# Reading a Binder Against a DUF7674 Domain

Our target is a DUF7674 domain-containing protein from Gemmatimonadota.

Target sequence: MSSFLESTLLSSCPDLRESWQAHRRSFGPGEEPDDQMLLDAVRRHVLGLLAAGRAAEFSRFARALERLIGEADPILYDLLREGLLRPLARDVREAGVEPSCVAPYLGARTSLAWPKEP

Starting binder, a minibinder and our first incumbent: MLSRAQRREYRKRVEKKFPAYERRFKEENGLGPGPLSDEQFDAFVEYLRRLWRGKSPEEKAEIARRARA

Structure prediction before any mutation:
């Protein structure tokens, strides 16, 4: 049913969980959302947290992200880096979010995976 | 285990980023060049997990950076 990726991310983002589950139910027989759709939804949600200054909620997400990266197989690690971290870093820069709103909350493994930015 | 959607995404990512590892897995297991079955693909993912085990976070990040197309 739910994957380690999905359950971990949604437990850290409870406001997103209900809307994501409603989205999943809209799929017809034999149709399932892929992991990239989930990552896109999480990215949009997390960017909203940052833009609204909801640091405690971002920190909760960052802790879950650190767990995922630490436990990821190589394929999931690459998916997280390319499908979530790179696009999120881009969105953060383009939205004008200060690095101090993001970097202090990232764990050591996440920081290593995060694309380098000035 | 991997869901159907997860396996589909994983297969795309393996083809793009890990083709040499897949070839080696096939060779080590006496498999032909055709696509792995779902059961064989799950075994391949476990093979990658074993290779990844014990690597430092720095090593993992470097491997992922070098796999980038």
């Amino acid at each position: 049913m739910s994957s380690f990726l999905e359950s971990t991310l949604l437990s850290s983002c409870p406001d997103l969980r209900e809307s994501w589950q409603a989205h999943r139910r809209s799929f017809g027989p034999g149709e399932e959302p892929d992991d990239q759709m989930l990552l896109d939804a999480v990215r949009r949600h997390v960017l909203g947290l940052l833009a609204a200054g909801r640091a405690a909620e971002f920190s909760r997400f960052a802790r879950a992200l650190e767990r995922l990266i630490g436990e990821a197989d190589p394929i999931l690690y690459d998916l997280l880096r390319e499908g979530l971290l790179r696009p999120l870093a881009r969105d953060v820069r383009e939205a004008g979010v200060e690095p101090s709103c993001v970097a202090p909350y990232l764990g050591a493994r996440t920081s290593l995976a995060w694309p380098k930015e000035p | 285990m991997l869901s159907r959607a997860q396996r589909r995404e994983y297969r795309k990512r393996v083809e793009k980023k890990f083709p040499a590892y897949e070839r080696r897995f096939k060779e080590e297991n006496g498999l032909g060049p055709g696509p792995l079955s779902d059961e064989q693909f799950d075994a391949f993912v476990e093979y990658l997990r074993r290779l990844w085990r014990g690597k430092s976070p720095e090593e993992k990040a470097e491997i992922a950076r070098r796999a980038r197309a």

Every structure and every verdict on binding here is computed, a judgement of predicted interface quality that no experiment has tested.

## Along helix 1

We begin with two substitutions made together: glycine in place of Glu9 and proline in place of Lys17. In the incumbent, Glu9 sits near the target's Asp34, acid beside acid, while Lys17 only grazes Asp78 and Glu82. What this pair does to predicted binding is leave it about as it is, so the incumbent stays. Gly9 touches nothing lasting, and Pro17 rests against Asp78. Binder Arg68 gains a salt bridge with Asp78 just as binder Arg13 loses one, and that exchange may be why little changes overall.

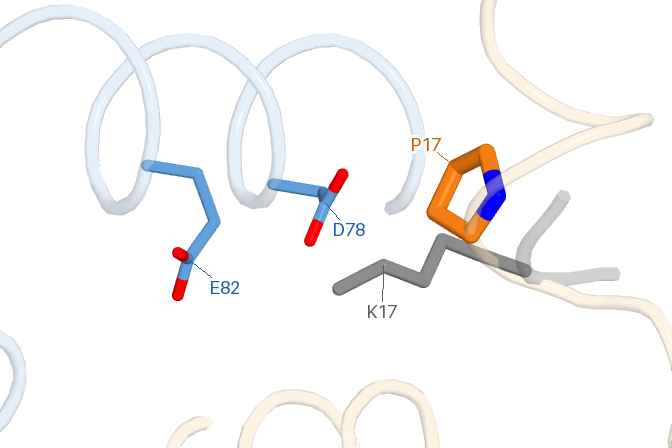
Close-up of proline in place of Lys17, near the target's Asp78 and Glu82, with the old side chain in gray, the new one orange and the target's residues blue. Throughout, dashed lines are the polar contacts of just the one model drawn; the discussion ignores those that don't recur across predictions.

Next, tryptophan in place of Arg13. The arginine lies against the target's Ile75, Asp78 and Leu79, and forms a salt bridge with Asp78. The thing to know about this substitution is that it is predicted to weaken the interaction with the target by a large margin. The incumbent stays. The model can't place this variant reliably, so there are no new contacts to interpret. Tryptophan's sheer size is one possible culprit.

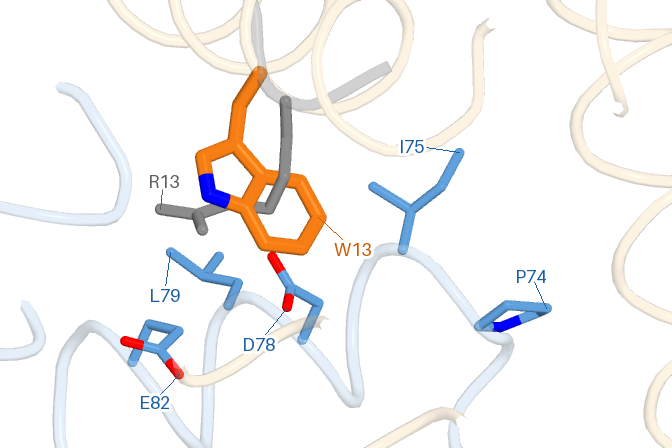
Close-up of tryptophan in place of Arg13, laid onto the earlier design's pose, with the target's Pro74, Ile75, Asp78, Leu79 and Glu82.

Same position, same arginine, but now histidine in place of Arg13. The histidine variant is predicted to engage the target about as strongly as the incumbent, which keeps its place. His13 hydrogen-bonds to Asp78 and to the backbone of Leu79, and lies against both residues. Elsewhere, binder Val45 picks up contact with Ile75. Histidine probably holds level because it keeps a polar link to Asp78 in place of the salt bridge.

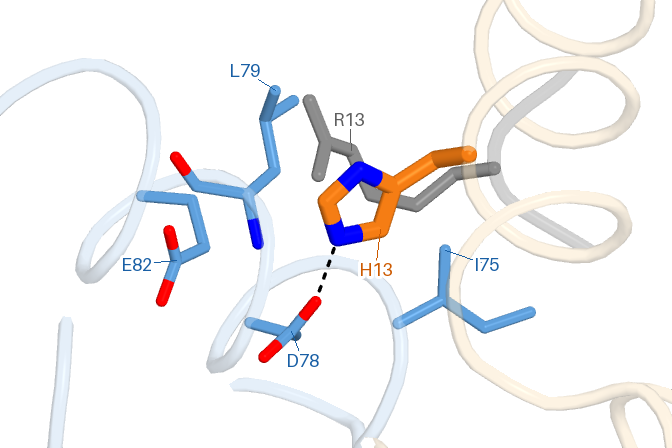
Close-up of histidine in place of Arg13, with the target's Ile75, Asp78, Leu79 and Glu82.

## Helix 1, helix 4 and the loop at position 18

Now a pair on two helices: alanine in place of Val14 and glutamate in place of Ala61. Val14, on helix 1, rests against the target's Ile75; Ala61, on helix 4, rests against Leu112. What the pair does to predicted binding is strengthen it, and both substitutions carry forward into a new incumbent. Ala14 only brushes Ile75. Glu61 hydrogen-bonds to Tyr77, forms a salt bridge with Arg81, and lies against Arg81, Leu112 and Ala113. An acid facing a basic arginine is a plausible source of the gain, but the two changes came together, so neither can claim it.

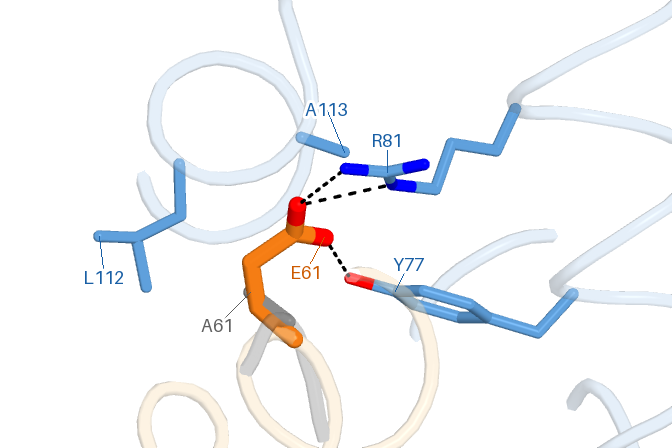
Close-up of glutamate in place of Ala61, with the target's Tyr77, Arg81, Leu112 and Ala113.

In the loop after helix 1, we try methionine in place of Phe18. The phenylalanine sits against the target's Pro74 and Ile75. The thing to know about this substitution is that it is predicted to weaken the interaction with the target, so the incumbent stays. Met18 keeps both neighbors and adds Asp78. Meanwhile, binder Arg13 and Lys17 both lose their salt bridges with Asp78, and losing those charge pairs may outweigh the added contact.

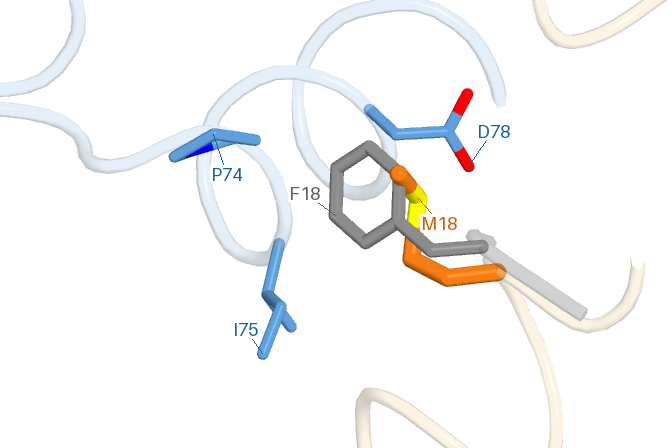
Close-up of methionine in place of Phe18, the old binder laid onto the new pose, with the target's Pro74, Ile75 and Asp78.

Two aromatics at once: phenylalanine in place of Glu9 and tyrosine in place of Arg13. Glu9 is again close to the target's Asp34 with like charge; Arg13 touches Ile75, Asp78 and Leu79 and is salt-bridged to Asp78. This variant is predicted to engage the target less strongly than the incumbent, which remains. Yet Phe9 lies against Asp34, Asp35 and Leu79, and Tyr13 keeps all three of the arginine's neighbors, with hydrogen bonds to Asp78 and to the backbones of Asp78 and Leu79. Lys17 does lose its hold on Asp78, but on balance the contacts don't explain the setback, and the pair can't be split.

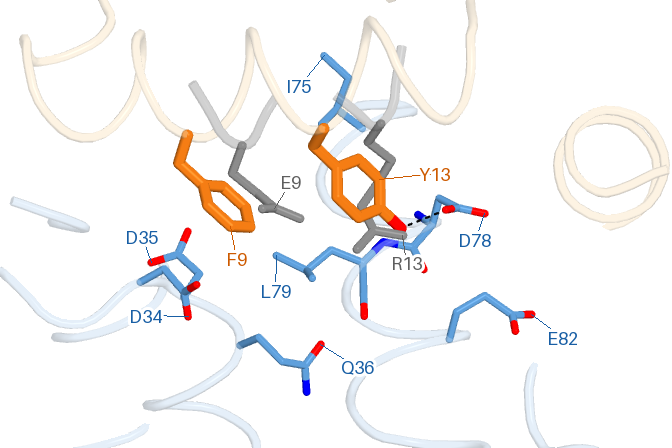
Close-up of tyrosine in place of Arg13 and phenylalanine in place of Glu9, with the target's Asp34, Asp35, Gln36, Ile75, Asp78, Leu79 and Glu82.

Back on helix 4, valine in place of Ala64. The alanine rests against the target's Tyr77. What this substitution does to predicted binding is leave it roughly as it is, and the incumbent holds. Val64 reaches Tyr77 and Asp78, and binder Glu61 now meets Tyr77 too, but Lys17 gives up its salt bridge with Asp78. The extra nonpolar contact may simply be offset by the lost charge pair.

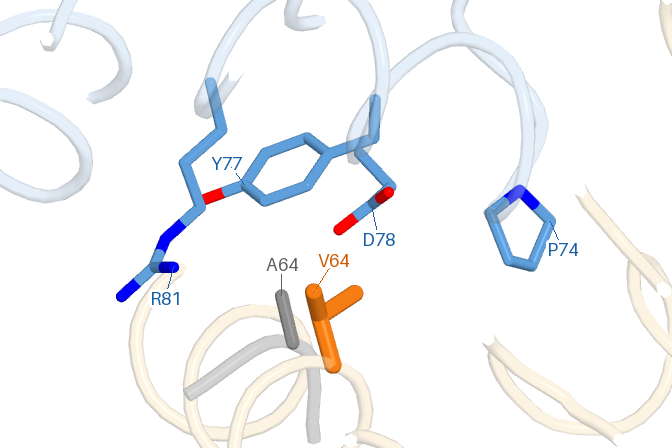
Close-up of valine in place of Ala64, with the target's Pro74, Tyr77, Asp78 and Arg81.

## Around Asp78 and Asp73

Here is a good one to guess: isoleucine in place of Lys17. The lysine lies against the target's Asp78 and forms a salt bridge with it, so we are trading a charge for grease beside an acid. The thing to know about this substitution is that it is predicted to strengthen the interaction with the target. Ile17 carries forward in the new incumbent. It still rests against Asp78, while binder Arg68 forms a salt bridge there and Trp52 hydrogen-bonds to the backbone of Ala72. Perhaps Arg68 supplies the charge that Lys17 gave up.

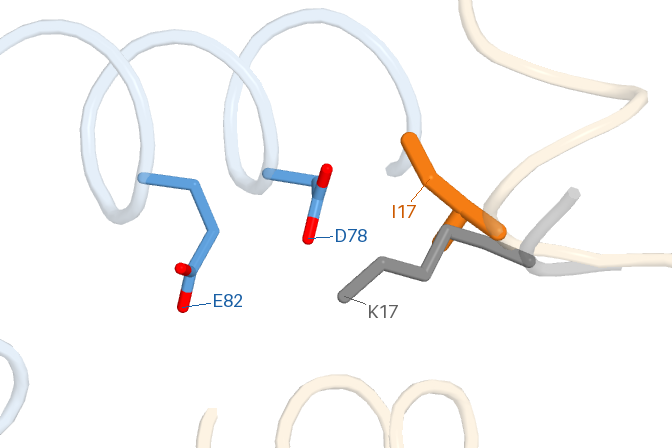
Close-up of isoleucine in place of Lys17, with the target's Asp78 and Glu82.

Another pair: serine in place of Tyr10 and histidine in place of Arg65. Tyr10 hydrogen-bonds to the target's Asp73 and lies against Asp73 and Ile75. Arg65, on helix 4, sits close to Arg81, like charge near like. This variant is predicted to engage the target far less strongly than the incumbent, which stays. Ser10 retains only Ile75; His65 gains a hydrogen bond to Arg81; Trp52 loses its link to the Ala72 backbone. Losing the tyrosine's aromatic ring is a reasonable suspect, though the pair leaves that unproven.

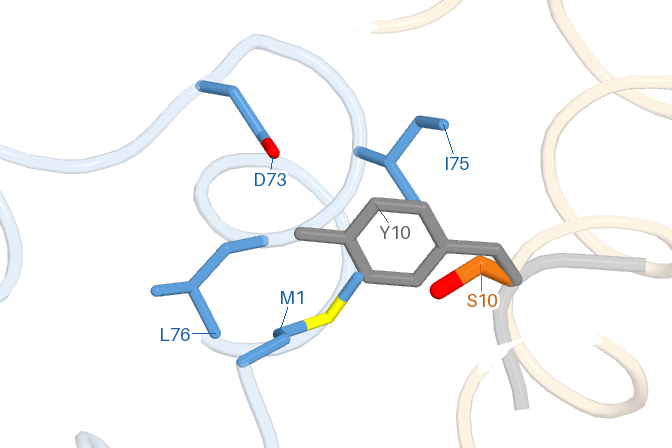
Close-up of serine in place of Tyr10, with the target's Met1, Asp73, Ile75 and Leu76.

Position 17 again, with serine in place of Ile17. The isoleucine rests against the target's Asp78 and does nothing else. What serine does to predicted binding is strengthen it, and Ser17 carries forward. It hydrogen-bonds to Asp78. Around it, binder Glu9 now hydrogen-bonds to the backbone of Asp35, and Arg13 and Phe18 both settle against Asp78. A small polar side chain likely suits an acidic neighbor better than a greasy one does.

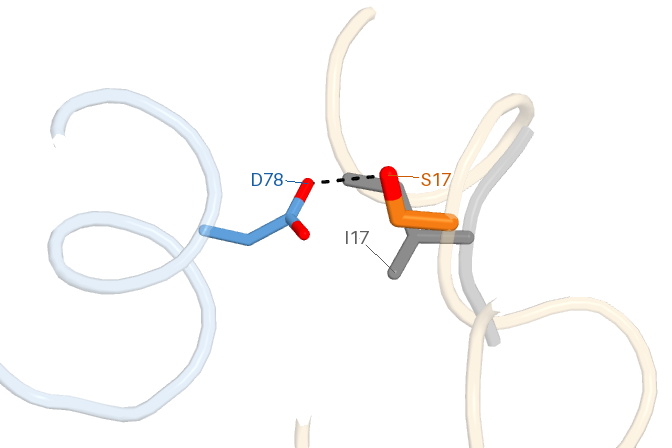
Close-up of serine in place of Ile17, with the target's Asp78.

Two familiar substitutions now meet: tyrosine in place of Arg13 and valine in place of Ala64. Arg13 touches the target's Ile75, Asp78 and Leu79 and is salt-bridged to Asp78; Ala64 rests against Tyr77. The thing to know about this pair is that it is predicted to strengthen the interaction with the target, and both residues carry forward. Tyr13 lies against Asp35 and Leu79 and hydrogen-bonds to the backbone of Gln36. Val64 covers Tyr77 and Arg81, and Glu61 gains contact with Tyr77 and Ala113. Added nonpolar and aromatic surface may help, but the credit belongs to the pair.

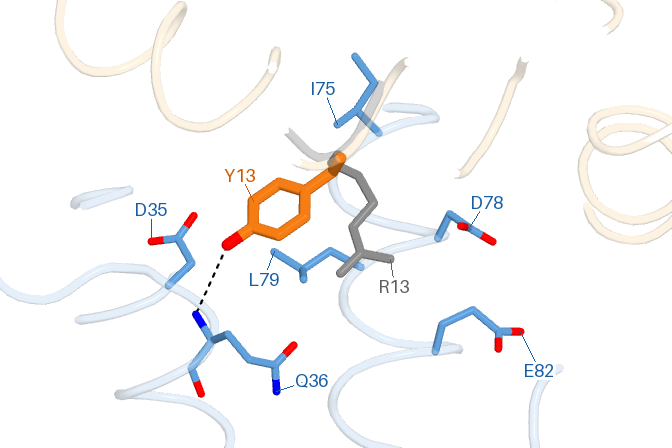
Close-up of tyrosine in place of Arg13, with the target's Asp35, Gln36, Ile75, Asp78, Leu79 and Glu82.

## Helix 4 and the face of helix 1

On helix 4, glutamate in place of Arg66 reverses a charge. The arginine has no lasting contact with the target. The glutamate variant is predicted to engage the target about as strongly as the incumbent, which stays. Glu66 makes no lasting contact either, and that is probably the whole story.

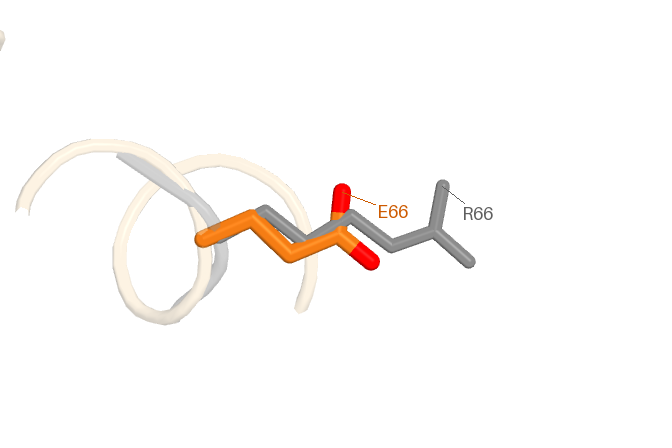
Close-up of glutamate in place of Arg66, with no target residue near enough to be drawn.

Next, phenylalanine in place of Glu9 together with arginine in place of Lys60. Glu9 now lies against the target's Asp34 and hydrogen-bonds to the backbone of Asp35, despite the like charge of Asp35 nearby. Lys60 just skims Gly70. What this pair does to predicted binding is weaken it, so the incumbent stays. Phe9 rests against Asp35 and Leu79, Arg60 skims Gly70 as before, and Tyr13 loses its hydrogen bond to the Gln36 backbone. Lost polar links may be the reason, though the pair doesn't isolate either change.

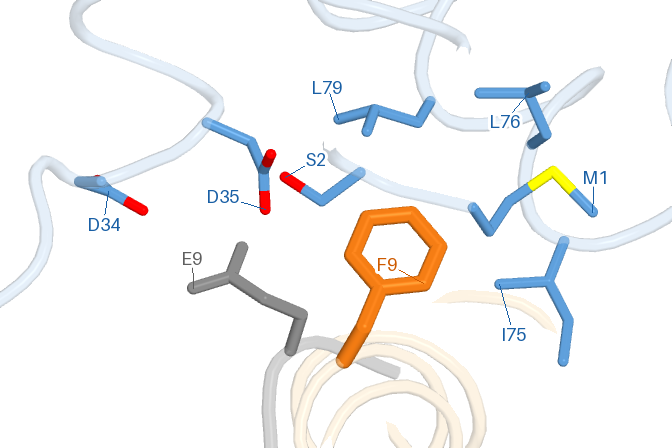
Close-up of phenylalanine in place of Glu9, with the target's Met1, Ser2, Asp34, Asp35, Ile75, Leu76 and Leu79.

A tiny change: serine in place of Ala14. The alanine rests against the target's Ile75. The thing to know about this substitution is that it is predicted to weaken the interaction with the target; the incumbent stays. Ser14 has only slight contact with Ile75, and Tyr13 again loses the Gln36 backbone. A polar hydroxyl is likely a poorer partner for a greasy isoleucine than a plain methyl group.

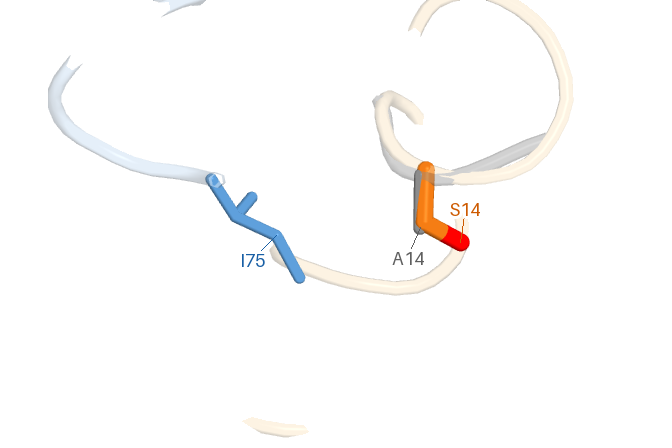
Close-up of serine in place of Ala14, with the target's Ile75.

Now arginine in place of Ser17 with methionine in place of Phe18. Ser17 hydrogen-bonds to the target's Asp78 and lies against it; Phe18 touches Pro74, Ile75 and Asp78. This variant is predicted to engage the target far less strongly than the incumbent, which stays. Arg17 merely skims Asp78 and Glu82, while Met18 keeps all three neighbors. Tyr13 shifts its hydrogen bonding from Gln36 to Asp78, and binder Lys12 loses its salt bridge with Asp34. That lost charge pair may contribute, but we can't apportion blame.

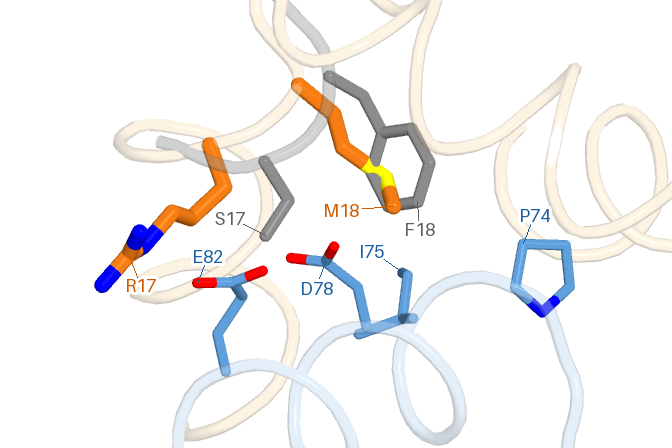
Close-up of methionine in place of Phe18 and arginine in place of Ser17, with the target's Pro74, Ile75, Asp78 and Glu82.

So take arginine in place of Ser17 alone, against the same serine contacts with Asp78. What it does to predicted binding is weaken it, and the incumbent stays. Arg17 does form a salt bridge with Asp78 and lies against Asp78 and Glu82, but Tyr13 loses the Gln36 backbone. Opposite charge evidently isn't enough in the model; the arginine's bulk may be what disturbs its neighbor.

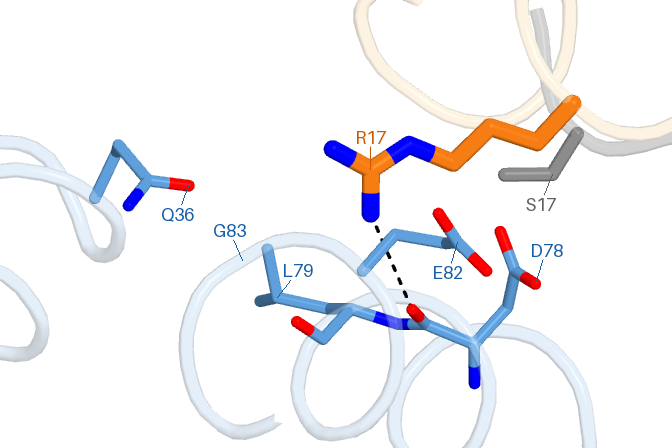
Close-up of arginine in place of Ser17, with the target's Gln36, Asp78, Leu79, Glu82 and Gly83.

And phenylalanine in place of Glu9 by itself. The glutamate still lies against the target's Asp34 and hydrogen-bonds to the Asp35 backbone. The thing to know about this substitution is that it is predicted to weaken the interaction with the target, and by a lot. The incumbent stays. Phe9 rests against Asp35 and Leu79, but Tyr13 loses the Gln36 backbone and Val45 loses Ile75. A nonpolar ring probably can't replace the glutamate's polar link.

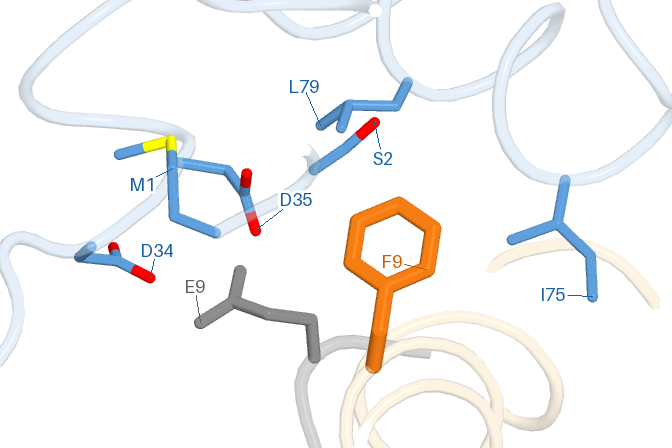
Close-up of phenylalanine in place of Glu9, with the target's Met1, Ser2, Asp34, Asp35, Ile75 and Leu79.

## The whole complex

The overall best is the variant that brought in Tyr13 and Val64, on top of Ala14, Ser17 and Glu61. It is predicted to bind far better than the starting design.

Final binder: MLSRAQRREYRKYAEKSFPAYERRFKEENGLGPGPLSDEQFDAFVEYLRRLWRGKSPEEKEEIVRRARA

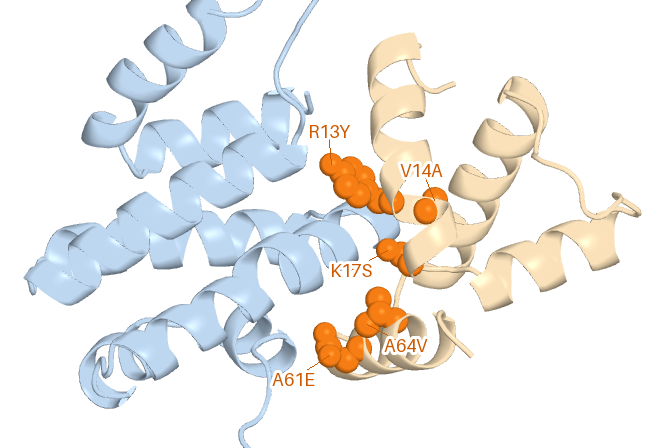
The whole final complex, target pale blue and binder pale orange, with the side chains that differ from the start shown as orange spheres.

## What this target wants from a binder

The predictions favor a helix 1 that meets the target's acidic stretch with modest, polar side chains. At position 17, facing Asp78, serine does better than isoleucine, which does better than lysine; arginine in place of the serine is a step back. At position 9, keep glutamate, which reaches the Asp35 backbone, and avoid phenylalanine. Position 14, against Ile75, favors small and nonpolar: alanine over serine, while alanine's edge over valine was seen only alongside Glu61.

Position 13 depends on context. Tyrosine belongs to the best design but also to a losing pair, histidine merely matches arginine, and tryptophan is one to avoid. Position 18 wants phenylalanine against Pro74 and Ile75, not methionine. Tyr10, beside Asp73, looks worth keeping, though its only test was shared with a change at 65.

On helix 4, the model favors an acid at 61 to meet Arg81 and a valine at 64 against Tyr77, with the caution that each gain came in a pair and valine alone made little difference. Position 66, clear of the target, seems free to vary. Trp52, Leu48 and Arg49 on helix 3 also hold contacts in the final model, but were never changed, so their importance is still a guess.